Sequence changes in a minibinder against a Microcystis serralysin-domain protein

The target was the peptidase M10 serralysin C-terminal domain-containing protein from Microcystis.

Target sequence: MGTDIFIFQFSQSTSAALDQVTDFAIGTDKIDLLSQAGAAINAPVAFTRATDSTTTNINTIVANVFTDANGATAGNQALGINSAVLVRDNSSSTYLIINDGTAGFQSANDLVINLTGLTGTLPALGPIAVNSFFV

Starting minibinder sequence: MRAMTIEELFLMNDNLEEVREFLSKKKESVKENAAGGLISPEQAKQLMAIIDEFEKLVDEAEAAKEAAKS

Backbone model:
């Protein structure tokens, strides 16, 4: 029992549907990211909560967070490189979206993690302390 | 643990028409934000480039699905 570290690897190819992490505990558990080669990589340099989605279509949600990543700022804000976004859909699913991109958008290297079922209080819209979710 | 890349996610989703409609509306929103001073011209250009890449992804996913039917 104790702090769980959930490890996710970039560019991991699977035939499985988007898997859920159903027991992530905000304030306790952490996410650790690995490169495609399995080497540890740094946590994102920025982390924000986007405005709750008005759709349950995950592809639309992803497109929105890449173009409006900060839910506390009026207007549209691009998701930066090495940055993550937490977003809730209209059906109480929760996703963590991670842009690894060096420059621009690179769909083959960016990740979606399903955190639906997490416990604790979701952070407020806008900036989130990176170490609250990442090691 | 397993994660899914955005490319894989687009290949598995059948409702790409909603995504294309959203992207068209987002282009209008970005233009309005720039005209209203909420974002700079540089930020608007960055956003338009991202939207173009998502449109490309939708086109590629649709083409891949159509080719698989043949």
């Amino acid at each position: 029992m104790g702090t769980d570290i959930f490890i996710f690897q970039f560019s991991q190819s699977t035939s499985a549907a988007l898997d859920q992490v159903t027991d992530f505990a905000i304030g306790t558990d952490k996410i650790d990211l690995l490169s495609q080669a399995g080497a540890a990589i740094n946590a994102p340099v920025a982390f924000t909560r986007a405005t709750d989605s008005t759709t349950t279509n995950i592809n639309t949600i992803v497109a929105n967070v890449f173009t409006d990543a900060n839910g506390a700022t009026a207007g549209n804000q691009a998701l930066g490189i090495n940055s993550a976004v937490l977003v809730r859909d209209n059906s109480s699913s929760t996703y963590l979206i991670i842009n690894d991109g060096t420059a621009g958008f690179q769909s083959a290297n960016d990740l979606v993690i399903n955190l639906t079922g997490l416990t604790g209080t979701l952070p407020a819209l806008g900036p989130i302390a990176v170490n609250s979710f990442f090691v | 643990m397993r994660a899914m890349t955005i490319e894989e996610l687009f290949l598995m989703n059948d409702n790409l028409e909603e995504v294309r409609e959203f992207l068209s509306k987002k282009k209008e929103s970005v233009k309005e934000n720039a005209a209203g001073g909420l974002i700079s011209p540089e930020q608007a250009k960055q956003l338009m480039a991202i939207i173009d890449e998502f449109e490309k992804l939708v086109d590629e996913a649709e083409a891949a699905k159509e080719a698989a039917k043949s």

All structures and binding effects were predicted rather than measured, and experiments might show otherwise.

The R2Y/N33H mutant was predicted to associate far less readily than the starting design. Binder R2 had only grazed the target, whereas N33, in helix 2, had hydrogen-bonded to target N76. The mutant could not be placed reliably, and neither change could be singled out.

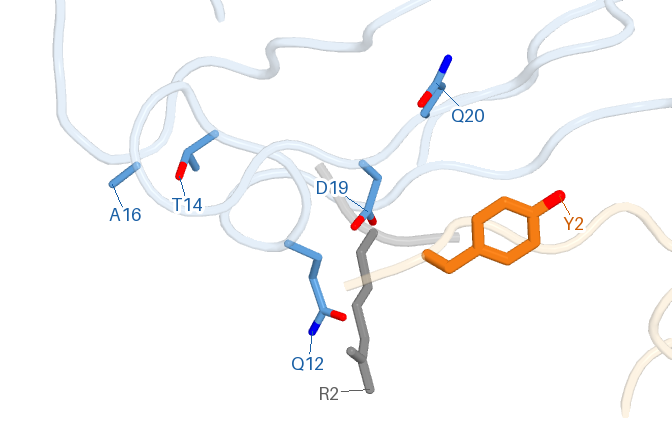
R2Y near target T14, A16 and D19, with the old side chain gray, the new one orange and target residues blue. Here and below, any dashes link polar atoms that lie close in one sampled model; only those that persist from model to model count as bonds in the text.

Predicted binding strength for the S29E/Q43E mutant was about level with the starting design, which was retained. Binder position 29 exchanged a hydrogen bond to target N76 for proximity to the like-charged target D68, while position 43 made no lasting contact. New contacts elsewhere, including binder I39 against target N76, may have compensated.

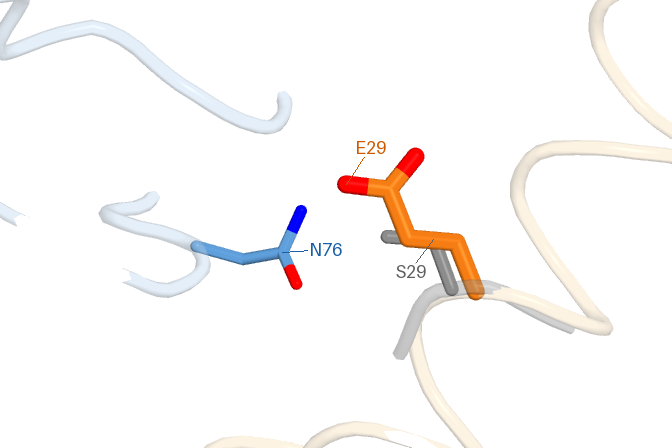
S29E beside target N76.

With M1H and L57A, the modelled complex seemed much more loosely bound. Binder M1 had rested on target F8, and L57, in helix 3, on target F105 and S107. Alanine may have been too short to cover F105, but no dependable structure emerged.

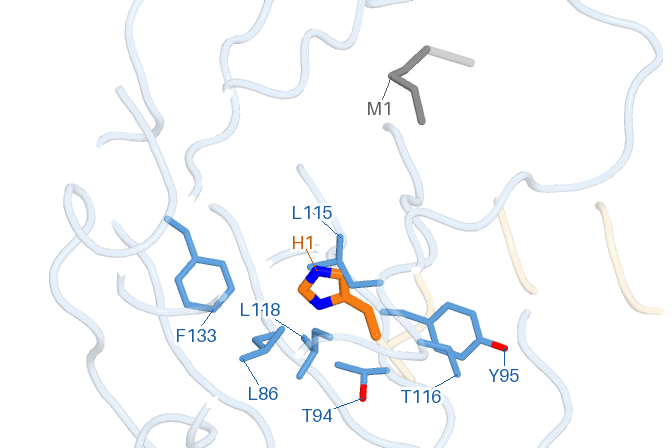
M1H overlaid on the earlier pose, with target L86, Y95 and L115.

The N15S/L57H mutant was predicted to associate far less readily than the best design so far, with no clear binding mode. Binder N15 had bonded to target N57 through its backbone, which serine could also do. Suspicion therefore fell more on placing polar histidine against target F105.

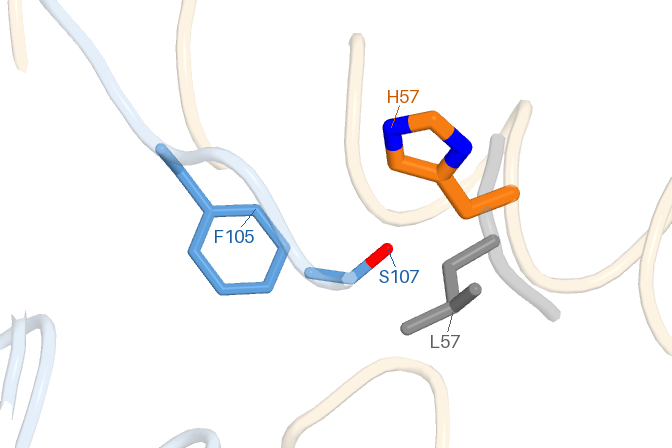
L57H overlaid on the earlier pose, with target F105 and S107.

Computed binding strength for the E8D/L9F mutant was far lower. In binder helix 1, E8 had scarcely reached target T14, and L9 had lain against target I58. The mutant's position was uncertain, and the old contacts did not explain so large a loss.

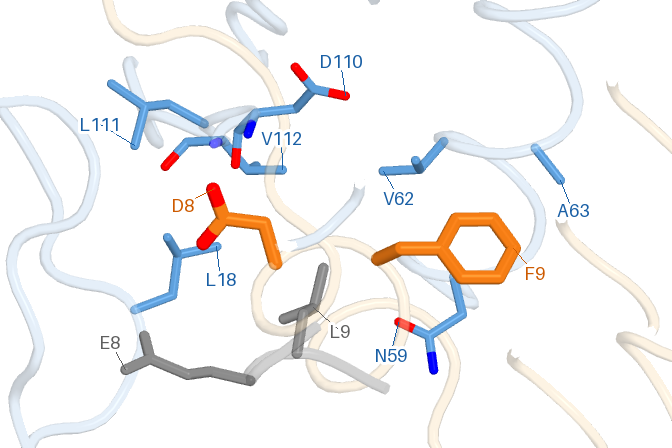
L9F and E8D overlaid on the earlier pose, with target L18, V62 and V112.

With A3R and F54Y, the predicted complex seemed much looser and had no reliable arrangement. Binder A3 had touched target F8 and L111, and binder F54 had met target V62, A63, F66 and F105. Both surfaces are nonpolar and may have been poor settings for an added charge or hydroxyl.

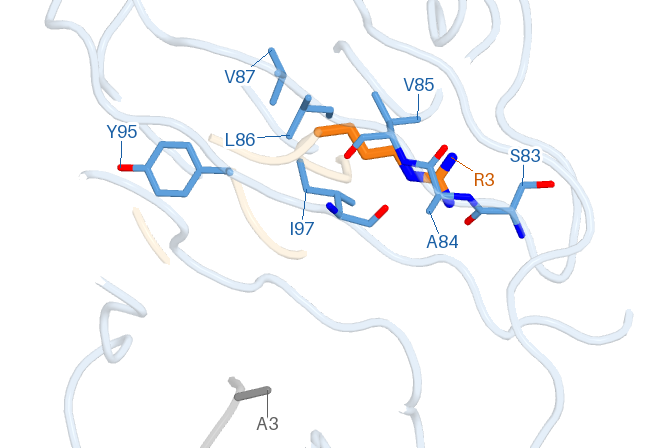
A3R overlaid on the earlier pose, with target V85, Y95 and I97.

The E18T/K26N mutant was expected to associate far less readily. From binder helix 2, E18 had hydrogen-bonded to target T55 and T60, and K26 to target N64 and N76. The shorter replacements perhaps could not reach, although their contacts remained unresolved.

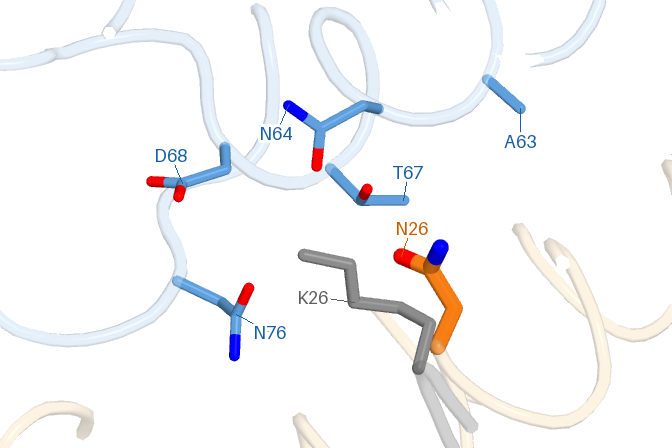
K26N overlaid on the earlier pose, with target N64, T67 and N76.

Predicted binding strength for the I6P/N15D mutant was roughly unchanged, and the pair was not kept. Binder I6, at the start of helix 1, had contacted target V62, F66 and F105 and made backbone hydrogen bonds with target S107 and D110. Proline, which lacks an amide hydrogen, simply lay against target F105, Q106 and S107. Backbone bonds from binder M4 and E7 also disappeared, while D15 preserved the one to target N57. The contacts did not explain why these losses cost so little.

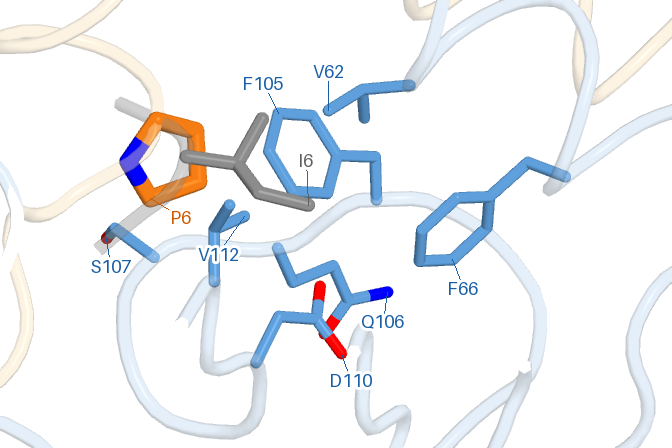
I6P among target V62, F105, S107 and D110.

With F10Y and S29L, the modelled complex seemed far more loosely bound, and its geometry was uncertain. Binder F10 had leaned on target N59, and S29 had hydrogen-bonded to target N76. A leucine side chain cannot form that bond, but S29E had lost it without an overall penalty, so that loss alone seemed insufficient.

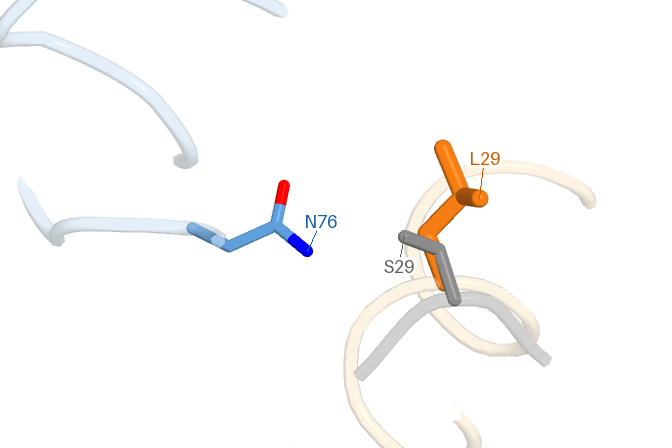
S29L overlaid on the earlier pose, with target N76.

The L9F/F22G mutant was predicted to associate less readily than the best design so far. Binder F9 kept target I58 and added target L18 and V112, but G22 gave up the ring's contacts with target T60, A63 and N64. That loss, along with glycine's tendency to destabilize helices, probably outweighed any gain.

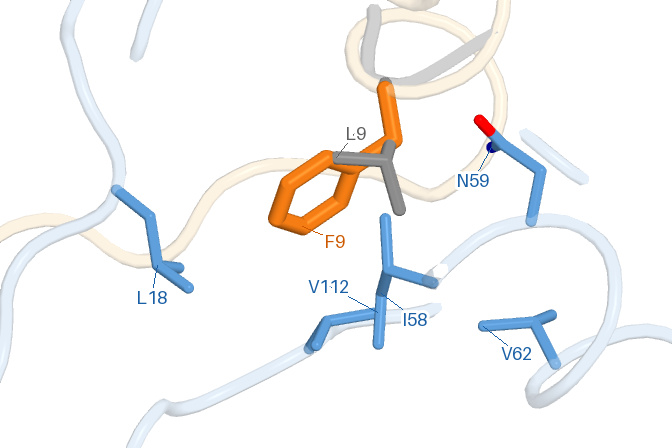
L9F among target L18, I58 and V112.

Modelled binding strength for the I6Y/F54Y mutant was much lower, and no trustworthy placement was found. Binder I6 and F54 had shared target V62, F66 and F105. Two larger, more polar side chains may have crowded this hydrophobic patch.

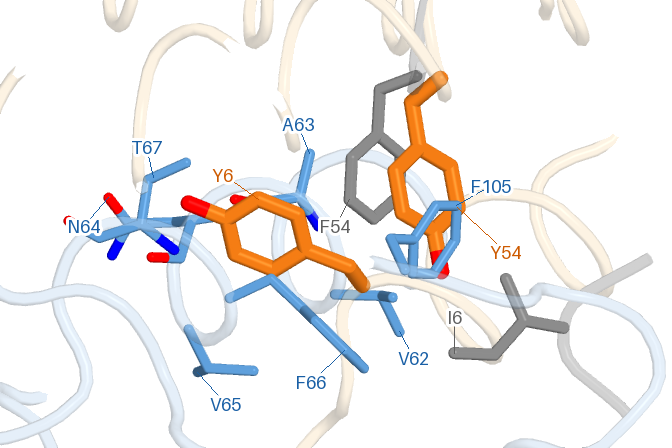
I6Y and F54Y overlaid on the earlier pose, with target V62, F66 and F105.

With E8H and F54D, the computed complex seemed far looser and was poorly defined. Binder E8 had been peripheral, so the likelier cause was the charged aspartate replacing a ring against target V62, F66 and F105.

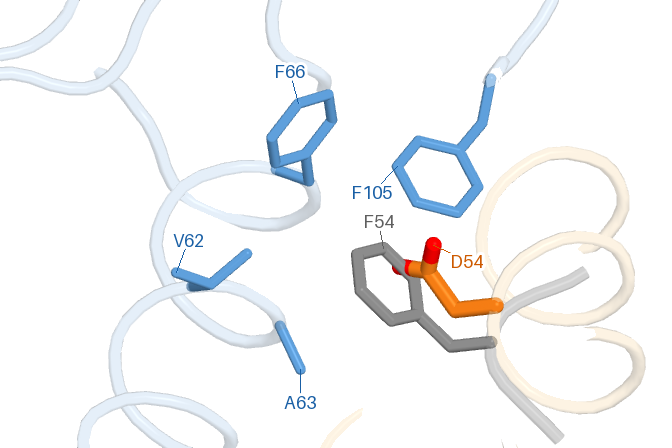
F54D overlaid on the earlier pose, with target V62, A63, F66 and F105.

The E7K/Q46L mutant was predicted to associate about as readily as the best design so far and was not adopted. The backbone bond from binder position 7 shifted from target S107 to A108, and binder L46 touched target A78 as glutamine had. Neither contact appeared to require the original side chain.

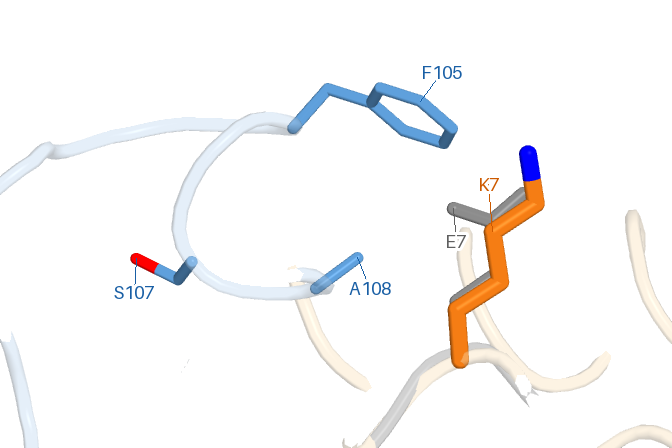
E7K beside target F105, S107 and A108.

Expected binding strength for the R2I/N15D/S29F mutant was far lower, and its contacts could not be assigned. Binder D15 had earlier preserved the backbone bond to target N57. This pointed tentatively to the hydrophobic replacements of binder R2, which had been marginal, and S29, which had bonded to target N76.

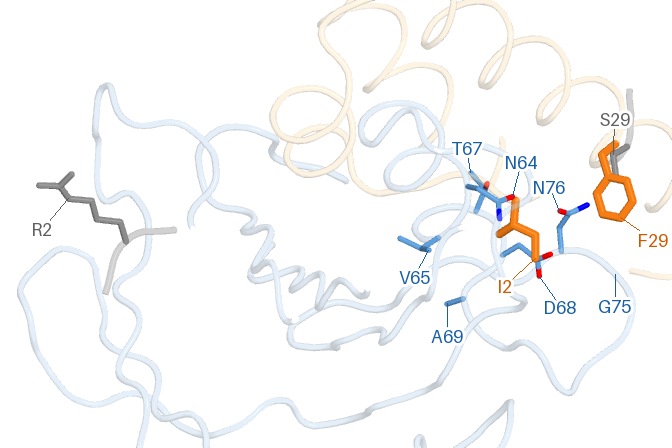
R2I and S29F overlaid on the earlier pose, with target T67, D68 and N76.

With R2L, L23P and L47F, the predicted complex seemed much more loosely bound and lacked a settled orientation. Binder R2 and L23 had only brushed the target, while L47 had fitted against target T67, N76 and A78. Proline may have disrupted helix 2, or phenylalanine may have been too bulky.

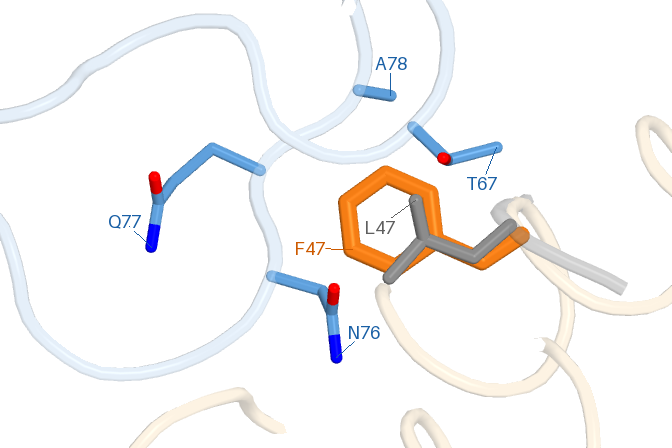
L47F overlaid on the earlier pose, with target T67, N76 and A78.

The I6P/V19T/F54L mutant was predicted to associate more readily and replaced the starting sequence as the best design so far. Binder T19 kept valine's contact with target N59 and added hydrogen bonds to the backbone and side chain of target T60. Binder P6 lost isoleucine's backbone bonds but nestled against target V62, F105, S107, D110 and V112. The smaller L54 retained only target A63 and F105. Threonine, which offers a hydroxyl on a valine-like shape, plausibly helped, although no mutant isolated it.

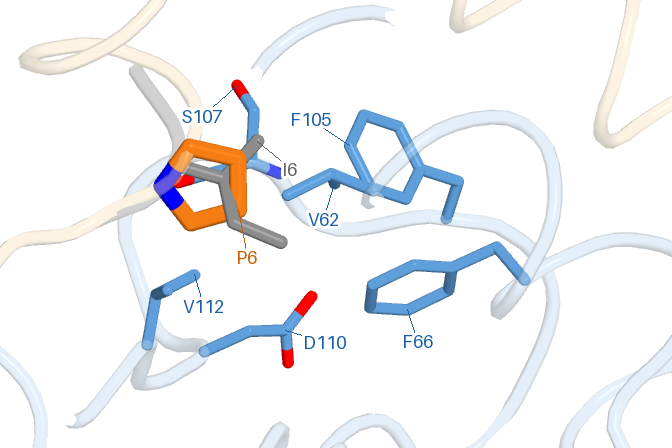
I6P among target V62, F105, D110 and V112.

Predicted binding strength rose when M1S and S29E were added, and both were carried forward. Binder M1 had by then lain against target F6, F8 and V21, whereas S1 used its backbone to hydrogen-bond with target S15, A17 and D19. Binder E29 again traded the bond to target N76 for a place near target D68, and binder K26 lost its bond to target N64. Because S29E had earlier been part of a neutral pair, the newly anchored N terminus seemed the likelier source of the gain.

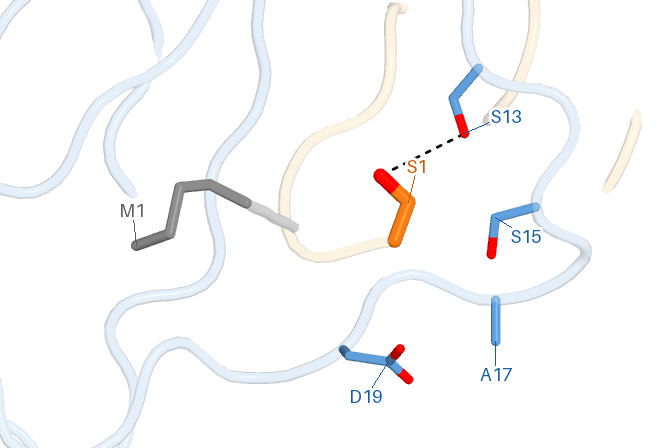
M1S, with the old binder overlaid on the new pose, beside target S15, A17 and D19.

With R2N and E7K, the modelled complex seemed more tightly bound than with the best design so far, and both changes were kept. Binder N2 maintained the contacts arginine had been making with target F8 and V21. It added hydrogen bonds to the backbone of target D19 and Q20, and a backbone bond with target N114. Binder K7 reproduced glutamate's contacts with target S107 and A108, suggesting that the short amide at position 2 mattered more.

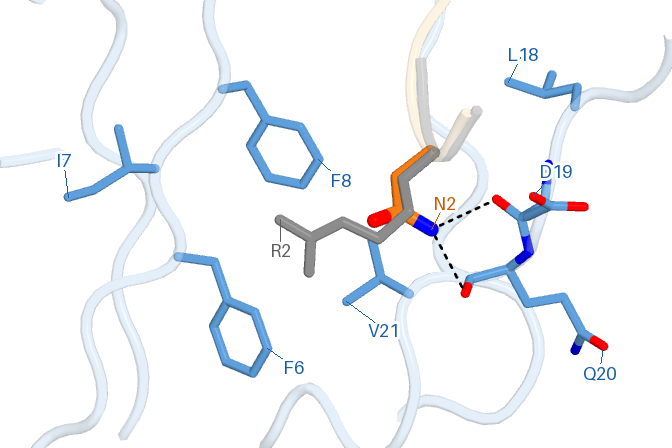
R2N among target F8, D19, Q20 and V21.

The best design overall combined M1S, R2N, I6P, E7K, V19T, S29E and F54L. It had a confidently modelled interface and was predicted to bind far better than the starting design.

Final sequence: SNAMTPKELFLMNDNLEETREFLSKKKEEVKENAAGGLISPEQAKQLMAIIDELEKLVDEAEAAKEAAKS

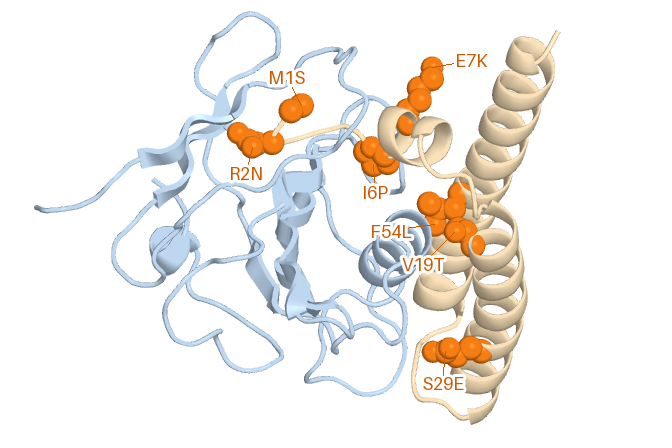
The final complex, with the target pale blue, the binder pale orange and the changed side chains as orange spheres.

Overall, the predictions favored small polar residues at binder positions 1 and 2, hydrogen-bonding to the target loop around D19. They favored nonpolar side chains of modest size at binder positions 6, 54 and 57, clustered around target F105, with binder L9 and F22 covering target I58 and A63, respectively. Along target T55, N57 and T60, they favored hydrogen-bonding partners such as binder E18 and T19. Near target N76, they retained binder L47 for packing and polar residues at 29 and 33, both of which bonded to it in the final model. Binder position 7 accepted either charge.

Because changes were always combined, the features to avoid were less certain. The predictions disfavored mutants with large hydrophobic residues at binder positions 2 or 29, tyrosine or charge in the patch formed by target V62, F66 and F105, alanine or histidine at binder position 57, shortened side chains at 18 and 26, or glycine or proline within helix 2.